The target is threonine-phosphate decarboxylase from Pseudomonadota, possibly a single domain of it.

Target sequence: MLADRPAQHLQRQRLLIDSARLQQLLTVNGLEPSGGCALFQRVELANAAQLHGFLAERGVLVRLFNTPPGIRFGLPADEPGWQRLARGLSDFQQRYK

Starting nanobody, numbered sequentially along the chain: QVQLVESGGGSVQAGGSLRLSCAASGRTFSRYAMAWFRQAPGKERENVAVILPIGGGAYYAESVKGRFTISRDNAKNTVYLQMNSLKPEDTAVYYCAAWDPLSGLTGSSVPEFYWGQGTQVTVSS

This is the structural model for those sequences.
């Protein structure tokens, strides 16, 4: 049985849940994570700058890399952030599928 | 409702291998992320590996990377943990876990997180 306080256990479990959520969200929207950790996922794609601008217009701020072109996605801070990310990725895939 | 039953634990000498299985019951297996956790006596339960639903990837704790492999067989509703090059430090009760990683994206919801009963792995030197 775990010896930790319930709050610490829930925080570690929550990070795992959110990390899996991010990875799966990227995957179902046609983006393949190339690496990452519990706090972020990196995706390499040729049109990274286009995706970055598309997401920024929709209130989703991600980190753009140019060499090689890619985006680093962090965990949204709250449920509205998750909803904006999900919608933005879905709209991007639909538009450029 | 997802029920998880682990099997395949046992005793093995250091350097040996074991394969754990986790059979899932329920109609939504393909939607679930599956994970292995372990807990050694006097220590916190820790994540060992995660495998995302079909189309997703796998994640490993640094301490097992390169030695352990998680996989899933959707026809048998089963997730596996292949454990190679076992060390005494791998001795623990291993637990299977499942949850839907996209739960709540269409509105408010509480994540459902399911646990198995655990299976003992003992690695002697």
């Amino acid at each position: 049985m775990l010896a930790d306080r319930p709050a610490q256990h829930l925080q570690r479990q929550r990070l795992l849940i959110d990390s899996a959520r991010l990875q799966q969200l990227l995957t179902v929207n046609g983006l393949e994570p190339s690496g990452g950790c519990a706090l972020f996922q990196r995706v390499e794609l040729a049109n990274a700058a286009q995706l970055h601008g598309f997401l920024a217009e929709r209130g989703v701020l991600v980190r753009l890399f140019n060499t090689p072109p890619g985006i680093r996605f962090g965990l949204p801070a709250d449920e509205p952030g998750w909803q904006r990310l999900a919608r933005g990725l879905s709209d991007f895939q639909q538009r450029y599928k | 409702q997802v029920q998880l039953v682990e099997s395949g634990g046992g005793s093995v000498q250091a350097g040996g291998s074991l394969r754990l299985s986790c059979a899932a019951s329920g109609r939504t297996f393909s939607r679930y992320a599956m994970a292995w956790f372990r807990q050694a006596p006097g220590k916190e339960r820790e994540n060992v590996a995660v495998i995302l639903p079909i189309g997703g990837g796998a994640y490993y704790a640094e301490s097992v990377k390169g030695r352990f492999t998680i996989s899933r067989d959707n026809a048998k509703n089963t997730v596996y943990l292949q454990m190679n090059s076992l060390k005494p430090e791998d001795t623990a009760v291993y637990y299977c876990a499942a949850w839907d990683p996209l739960s709540g994206l269409t509105g408010s919801s509480v994540p459902e997180f399911y646990w198995g009963q655990g299976t003992q792995v003992t690695v002697s030197s």

All structures were computed, and changes in binding reflect how a prediction model scored each interface, not measurements.

## Round 1: Positions 110 and 111

Val110→Pro + Pro111→Leu replaced binder CDR3 residues that had no steady target contact. Predicted affinity increased greatly, and the variant became the baseline. Leu111 packed against target Ile17, while Pro110 stayed clear. Binder Ser103 gained a backbone hydrogen bond to target Arg21 and binder Leu105 reached target Leu25, although binder Trp99 left target Ala20. Moving the proline may have reshaped the loop for better hydrophobic packing, but neither mutation was tested alone.

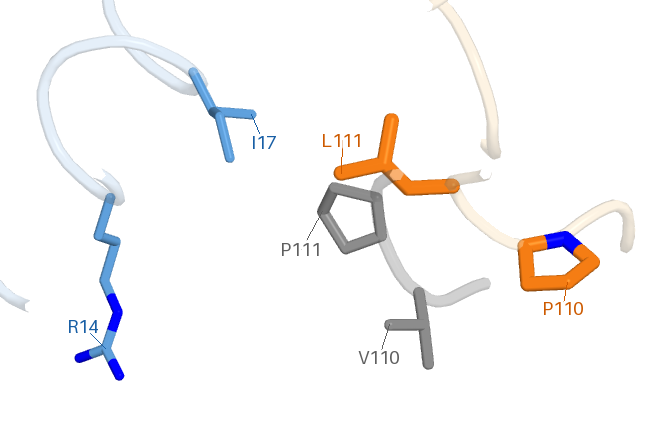
Val110→Pro + Pro111→Leu near target Arg14 and Ile17, with old side chains gray, new ones orange and target residues blue. Dashes in these pictures mark polar contacts in a single prediction; the text follows the consensus of the predictions, so the two can differ.

## Round 2: Position 103

Ser103→Ala altered the CDR3 residue whose backbone bonded to target Arg21. The predicted effect was positive, and the mutation joined the baseline. The bond survived, as it needed no side-chain hydroxyl, and binder Glu44 gained contact with target Arg5. The local contacts did not explain the gain.

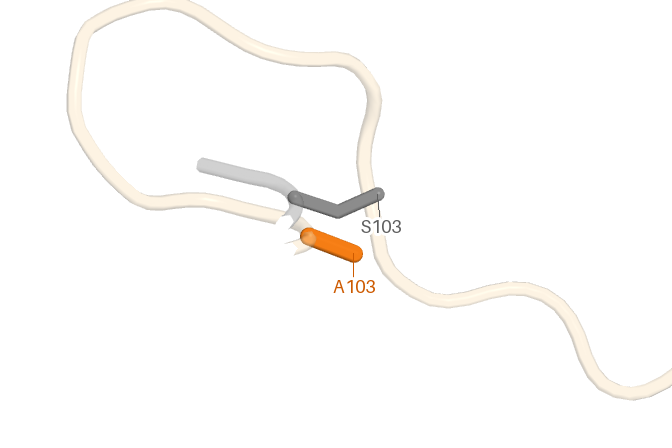
Ser103→Ala, with no target residue close enough to be drawn.

## Round 3: Positions 105, 111 and 113

Leu105→Gly + Leu111→Ile + Phe113→Ser changed CDR3, where Leu105 lay against target Arg21, Leu25 and Trp82, and the other two against target Ile17. The variant underperformed in silico. Ile111 kept its contact, but Gly105 and Ser113 only grazed the target, the pose shifted and the bond to Arg21 disappeared. Removing large hydrophobic side chains probably loosened the loop's hold.

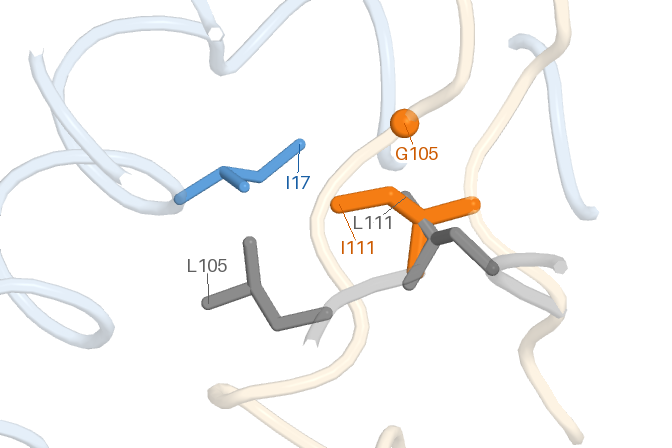
Leu105→Gly + Leu111→Ile near target Ile17, with the old binder superimposed on the new pose.

## Round 4: Position 102

Leu102→Glu replaced the CDR3 side chain resting on target Gln24, Leu25 and Val28. Predicted affinity decreased sharply, and no reliable pose emerged. This largely nonpolar helical patch probably could not compensate a carboxylate for the loss of its surrounding water.

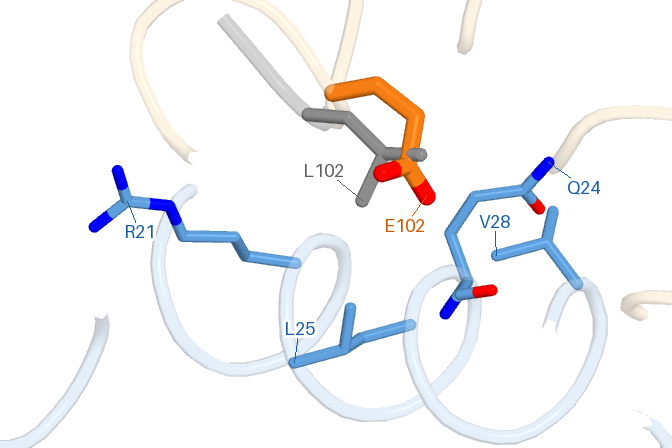
Leu102→Glu superimposed on the earlier pose, near target Arg21, Gln24, Leu25 and Val28.

## Round 5: Positions 105 and 106

Leu105→Trp + Thr106→Val changed the CDR3 leucine beside target Arg21, Leu25 and Trp82, and a threonine that brushed target Gln83. The variant was a poorer predicted binder. Trp105 relocated to target Arg14 and Ile17 and hydrogen-bonded to Asp18, while Val106 made no steady contact. The backbone bonds from binder Ala103 to target Arg21 and binder Gly104 to target Gln83 were lost, suggesting that the indole did not fit the leucine's site.

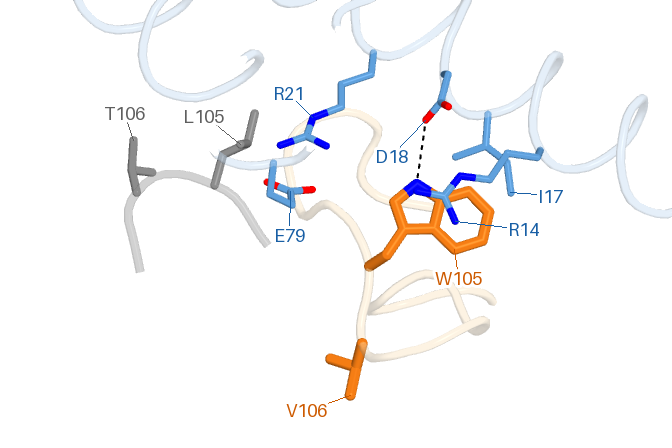
Leu105→Trp + Thr106→Val near target Arg14, Ile17, Asp18 and Arg21, with the old binder superimposed on the new pose.

## Round 6: Positions 101 and 113

In CDR3, Pro101→Asp + Phe113→Met replaced a proline touching target Ala20 and Gln24 and a ring touching target Ile17. The predicted effect was strongly negative, and the binder could not be placed confidently. Exchanging a rigid proline for a charged residue may have disrupted the loop, though the methionine could also have contributed.

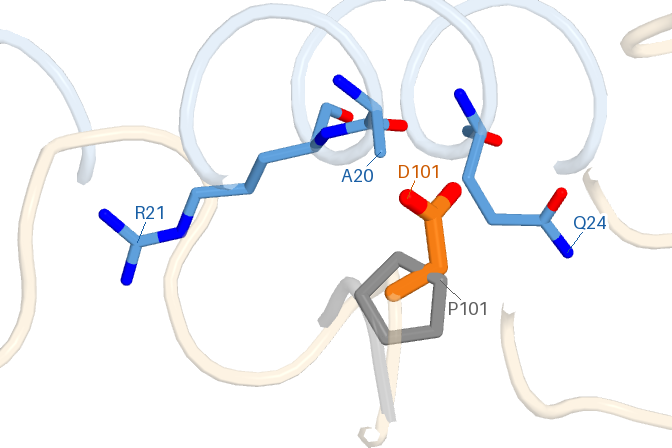
Pro101→Asp superimposed on the earlier pose, near target Ala20, Arg21 and Gln24.

## Round 7: Positions 101 and 105

Pro101→Arg + Leu105→Ile altered the CDR3 contacts with target Ala20 and Gln24, and with target Arg21, Leu25 and Trp82, respectively. The variant was far inferior by the score and had no dependable pose. Opposite charges at position 101 had now fared alike, pointing tentatively to a need for proline's shape, though both came with other mutations.

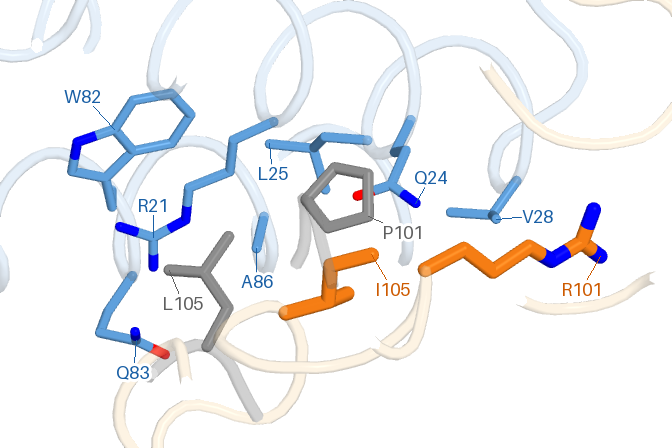
Pro101→Arg + Leu105→Ile near target Arg21, Gln24, Leu25 and Trp82.

## Round 8: Position 53

Pro53→Ser replaced a CDR2 residue packed against target Gln24. Predicted affinity decreased. Ser53 hydrogen-bonded to Gln24, but binder Tyr59 stopped packing on target Gln23, and binder Glu44 left target Arg5. The new bond apparently did not repay the loss of proline's packing and rigidity.

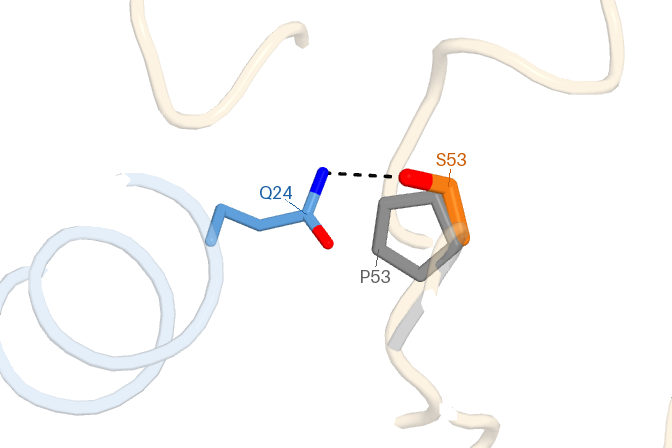
Pro53→Ser beside target Gln24.

## Round 9: Positions 59, 101 and 104

Tyr59→Trp + Pro101→Arg + Gly104→Arg spanned CDR2 and CDR3. Tyr59 had packed against and hydrogen-bonded to target Gln23, Pro101 had touched target Ala20 and Gln24, and the Gly104 backbone had bonded to target Gln83. The variant underperformed badly in silico, leaving its pose uncertain. Added bulk and positive charge near target Arg21 were plausible causes, but could not be separated.

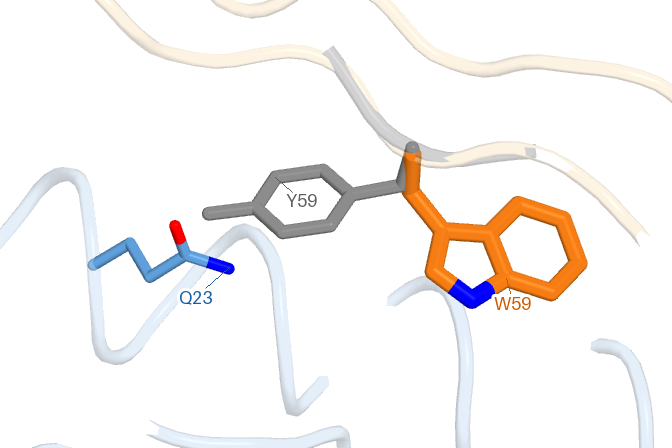
Tyr59→Trp superimposed on the earlier pose, near target Gln23.

## Round 10: Positions 50, 52 and 105

Val50→Ile + Leu52→Phe + Leu105→Ala enlarged the CDR2 residues touching target Leu16 (Val50) and Ala20 and Gln23 (Leu52), and shortened the CDR3 leucine beside target Arg21, Leu25 and Trp82. The result was a much poorer predicted binder without a credible pose. All replacements were nonpolar, so crowding in CDR2 or lost packing in CDR3 may have been responsible.

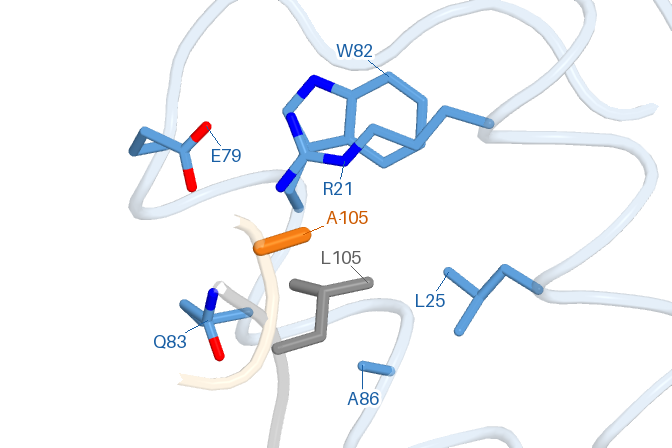
Leu105→Ala near target Arg21, Leu25 and Trp82.

## Round 11: Positions 50, 54 and 105

Val50→Gly + Ile54→Trp + Leu105→Arg changed the CDR2 valine on target Leu16, a CDR2 isoleucine skimming target Gln24 and Thr27, and the CDR3 leucine on target Arg21, Leu25 and Trp82. Predicted affinity fell steeply, and no trustworthy pose was found. Glycine offered no side chain to cover Leu16, and the new arginine may have repelled Arg21.

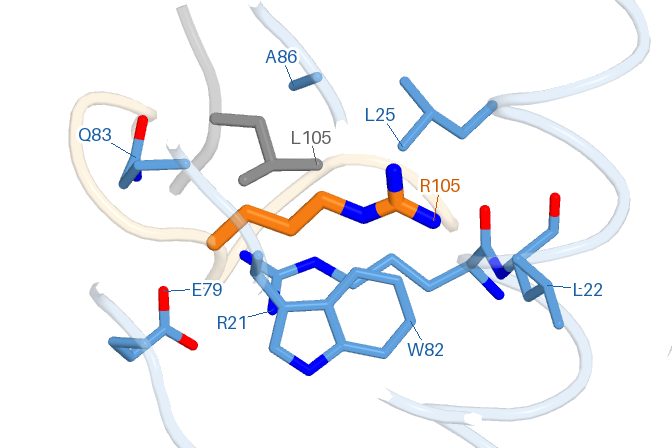
Leu105→Arg superimposed on the earlier pose, near target Arg21, Leu25, Glu79 and Trp82.

## Round 12: Position 59

Tyr59→Phe removed the hydroxyl from the CDR2 residue that packed against and hydrogen-bonded to target Gln23. The predicted effect was neutral, so the baseline was retained. Phe59 kept the packing without the bond, suggesting that the hydroxyl contributed little in this pose.

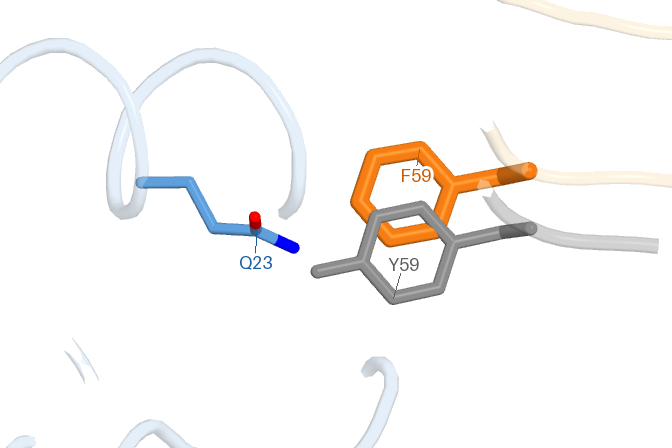
Tyr59→Phe beside target Gln23.

## Round 13: Position 31

Arg31→Lys altered a CDR1 residue with no steady target contact. Predicted affinity was essentially unchanged, and the mutation was not kept. Binder Trp99 gained contact with target Ile17, but Lys31 remained off the interface, where a swap preserving charge would be expected to matter little.

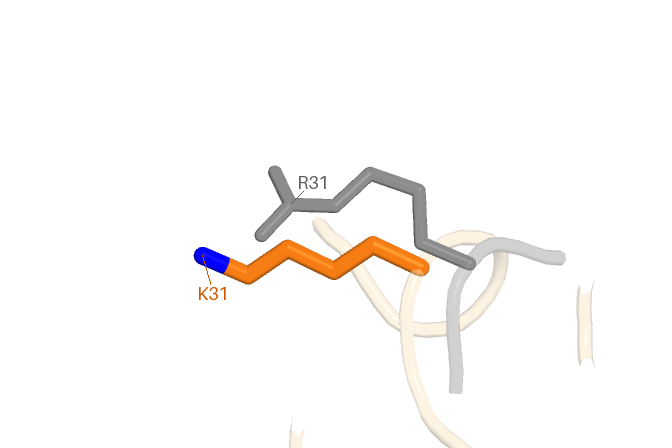
Arg31→Lys, with no target residue near enough to be shown.

## Round 14: Positions 59 and 102

Tyr59→Gln + Leu102→Phe replaced the CDR2 partner of target Gln23 and the CDR3 leucine on target Gln24, Leu25 and Val28. The variant was comparable by the score and was not adopted. Gln59 still hydrogen-bonded to Gln23, and Phe102 covered the same patch as leucine. The binder's backbone gained a bond to target Gln24 and lost the one to Gln83. Together with round 4, this suggested that position 102 needed hydrophobicity more than an exact shape.

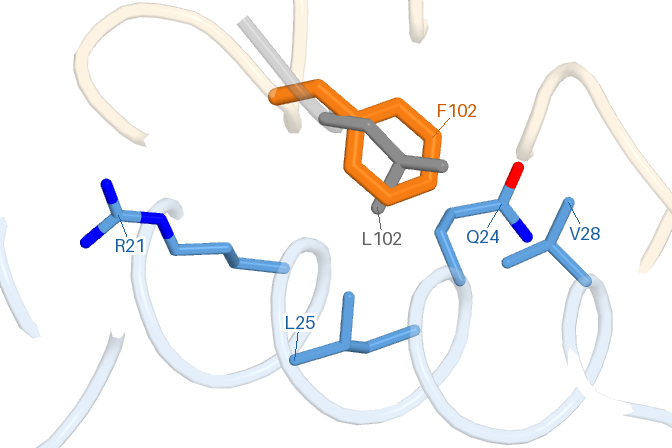
Leu102→Phe near target Arg21, Gln24, Leu25 and Val28.

## Round 15: Positions 54 and 59

In CDR2, Ile54→Phe + Tyr59→Asp changed a residue lightly touching target Gln24 and Thr27, and the tyrosine engaging target Gln23. The predicted effect was negative. The pose shifted, and Phe54 packed on target Gln24 while binder Pro53 lost that contact. Asp59 lay against target Leu16, probably a poor setting for a charge. Unlike phenylalanine and glutamine, it kept no hold on Gln23.

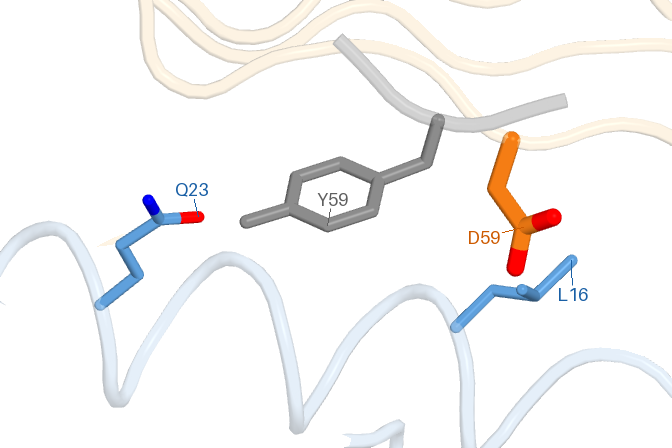
Tyr59→Asp near target Leu16 and Gln23.

## Round 16: Positions 54, 105 and 111

Ile54→Met + Leu105→Phe + Leu111→Val altered the faint CDR2 contact with target Gln24 and Thr27, and the CDR3 leucines on target Arg21, Leu25 and Trp82 (Leu105) and Ile17 (Leu111). The variant was inferior by the score. Met54 remained peripheral, Val111 kept its contact, and Phe105 additionally reached target Ala86. However, the backbone bonds to target Arg21 and Gln83 vanished, as in round 5, so an aromatic ring at 105 may have displaced the loop.

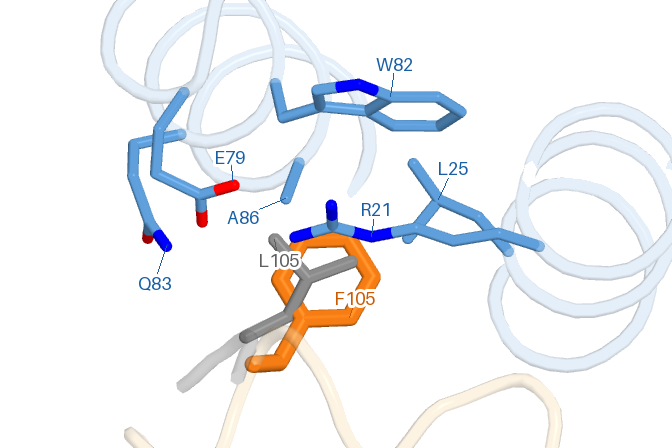
Leu105→Phe near target Arg21, Leu25, Trp82 and Ala86.

## Round 17: Positions 55, 99 and 108

Gly55→Tyr + Trp99→Phe + Ser108→Pro replaced a CDR3 tryptophan on target Leu16, along with CDR2 Gly55 and CDR3 Ser108, neither of which had steady target contact. The variant outperformed the baseline in silico and replaced it. The pose shifted, placing Phe99 on target Ile17, while Tyr55 and Pro108 stayed off the interface. Binder Tyr59 exchanged its packing on target Gln23 for Leu16 and Ser19, and gained a hydrogen bond to target Gln41. The smaller ring or a stiffer loop may have allowed this reseating, but no mutation was isolated.

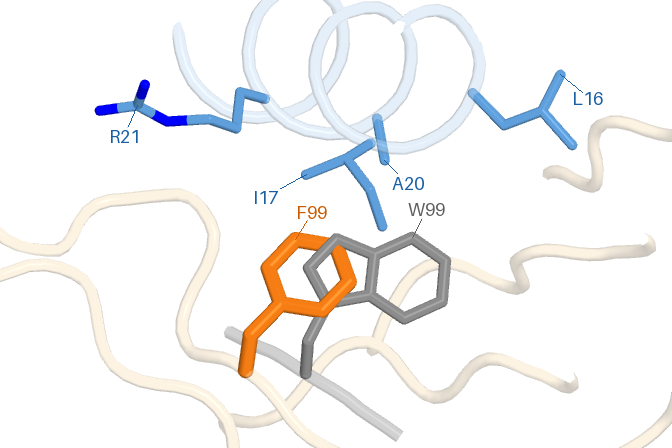
Trp99→Phe near target Leu16, Ile17, Ala20 and Arg21.

## What the predictions favored

The best design combined the mutations of rounds 1, 2 and 17. It was a far better predicted binder than the start, with a moderately confident interface.

Final sequence: QVQLVESGGGSVQAGGSLRLSCAASGRTFSRYAMAWFRQAPGKERENVAVILPIYGGAYYAESVKGRFTISRDNAKNTVYLQMNSLKPEDTAVYYCAAFDPLAGLTGPSPLEFYWGQGTQVTVSS

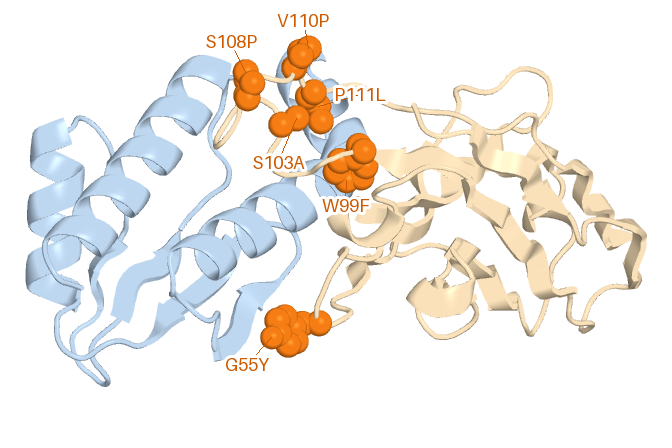
The final complex, with the target pale blue, the binder pale orange and side chains differing from the start as orange spheres.

The predictions favored nonpolar coverage of the target helix from Leu16 to Val28. In CDR3, Phe99 and Phe113 covered target Ile17, Leu102 covered Gln24, Leu25 and Val28, Leu111 met Arg21, and Leu105 met Arg21 and Trp82. Binder Pro101 and Ala103 bonded to target Arg21 through their backbones. In CDR2, Val50, Leu52 and Pro53 lined the same helix, while Tyr59 bonded to target Gln23 and Gln41.

The clearest preferences, from single mutations, were for leucine over glutamate at binder position 102, proline over serine at 53 and alanine over serine at 103. Combined mutations suggested keeping Val50, Pro101, Leu105 and Phe113, and allowed an aromatic ring at 102. Before the last pose shift, position 59 tolerated phenylalanine and, in combination, glutamine. The predictions argued against charges on the nonpolar face, stripping away its packing side chains, and added bulk that cost CDR3 its backbone hydrogen bonds.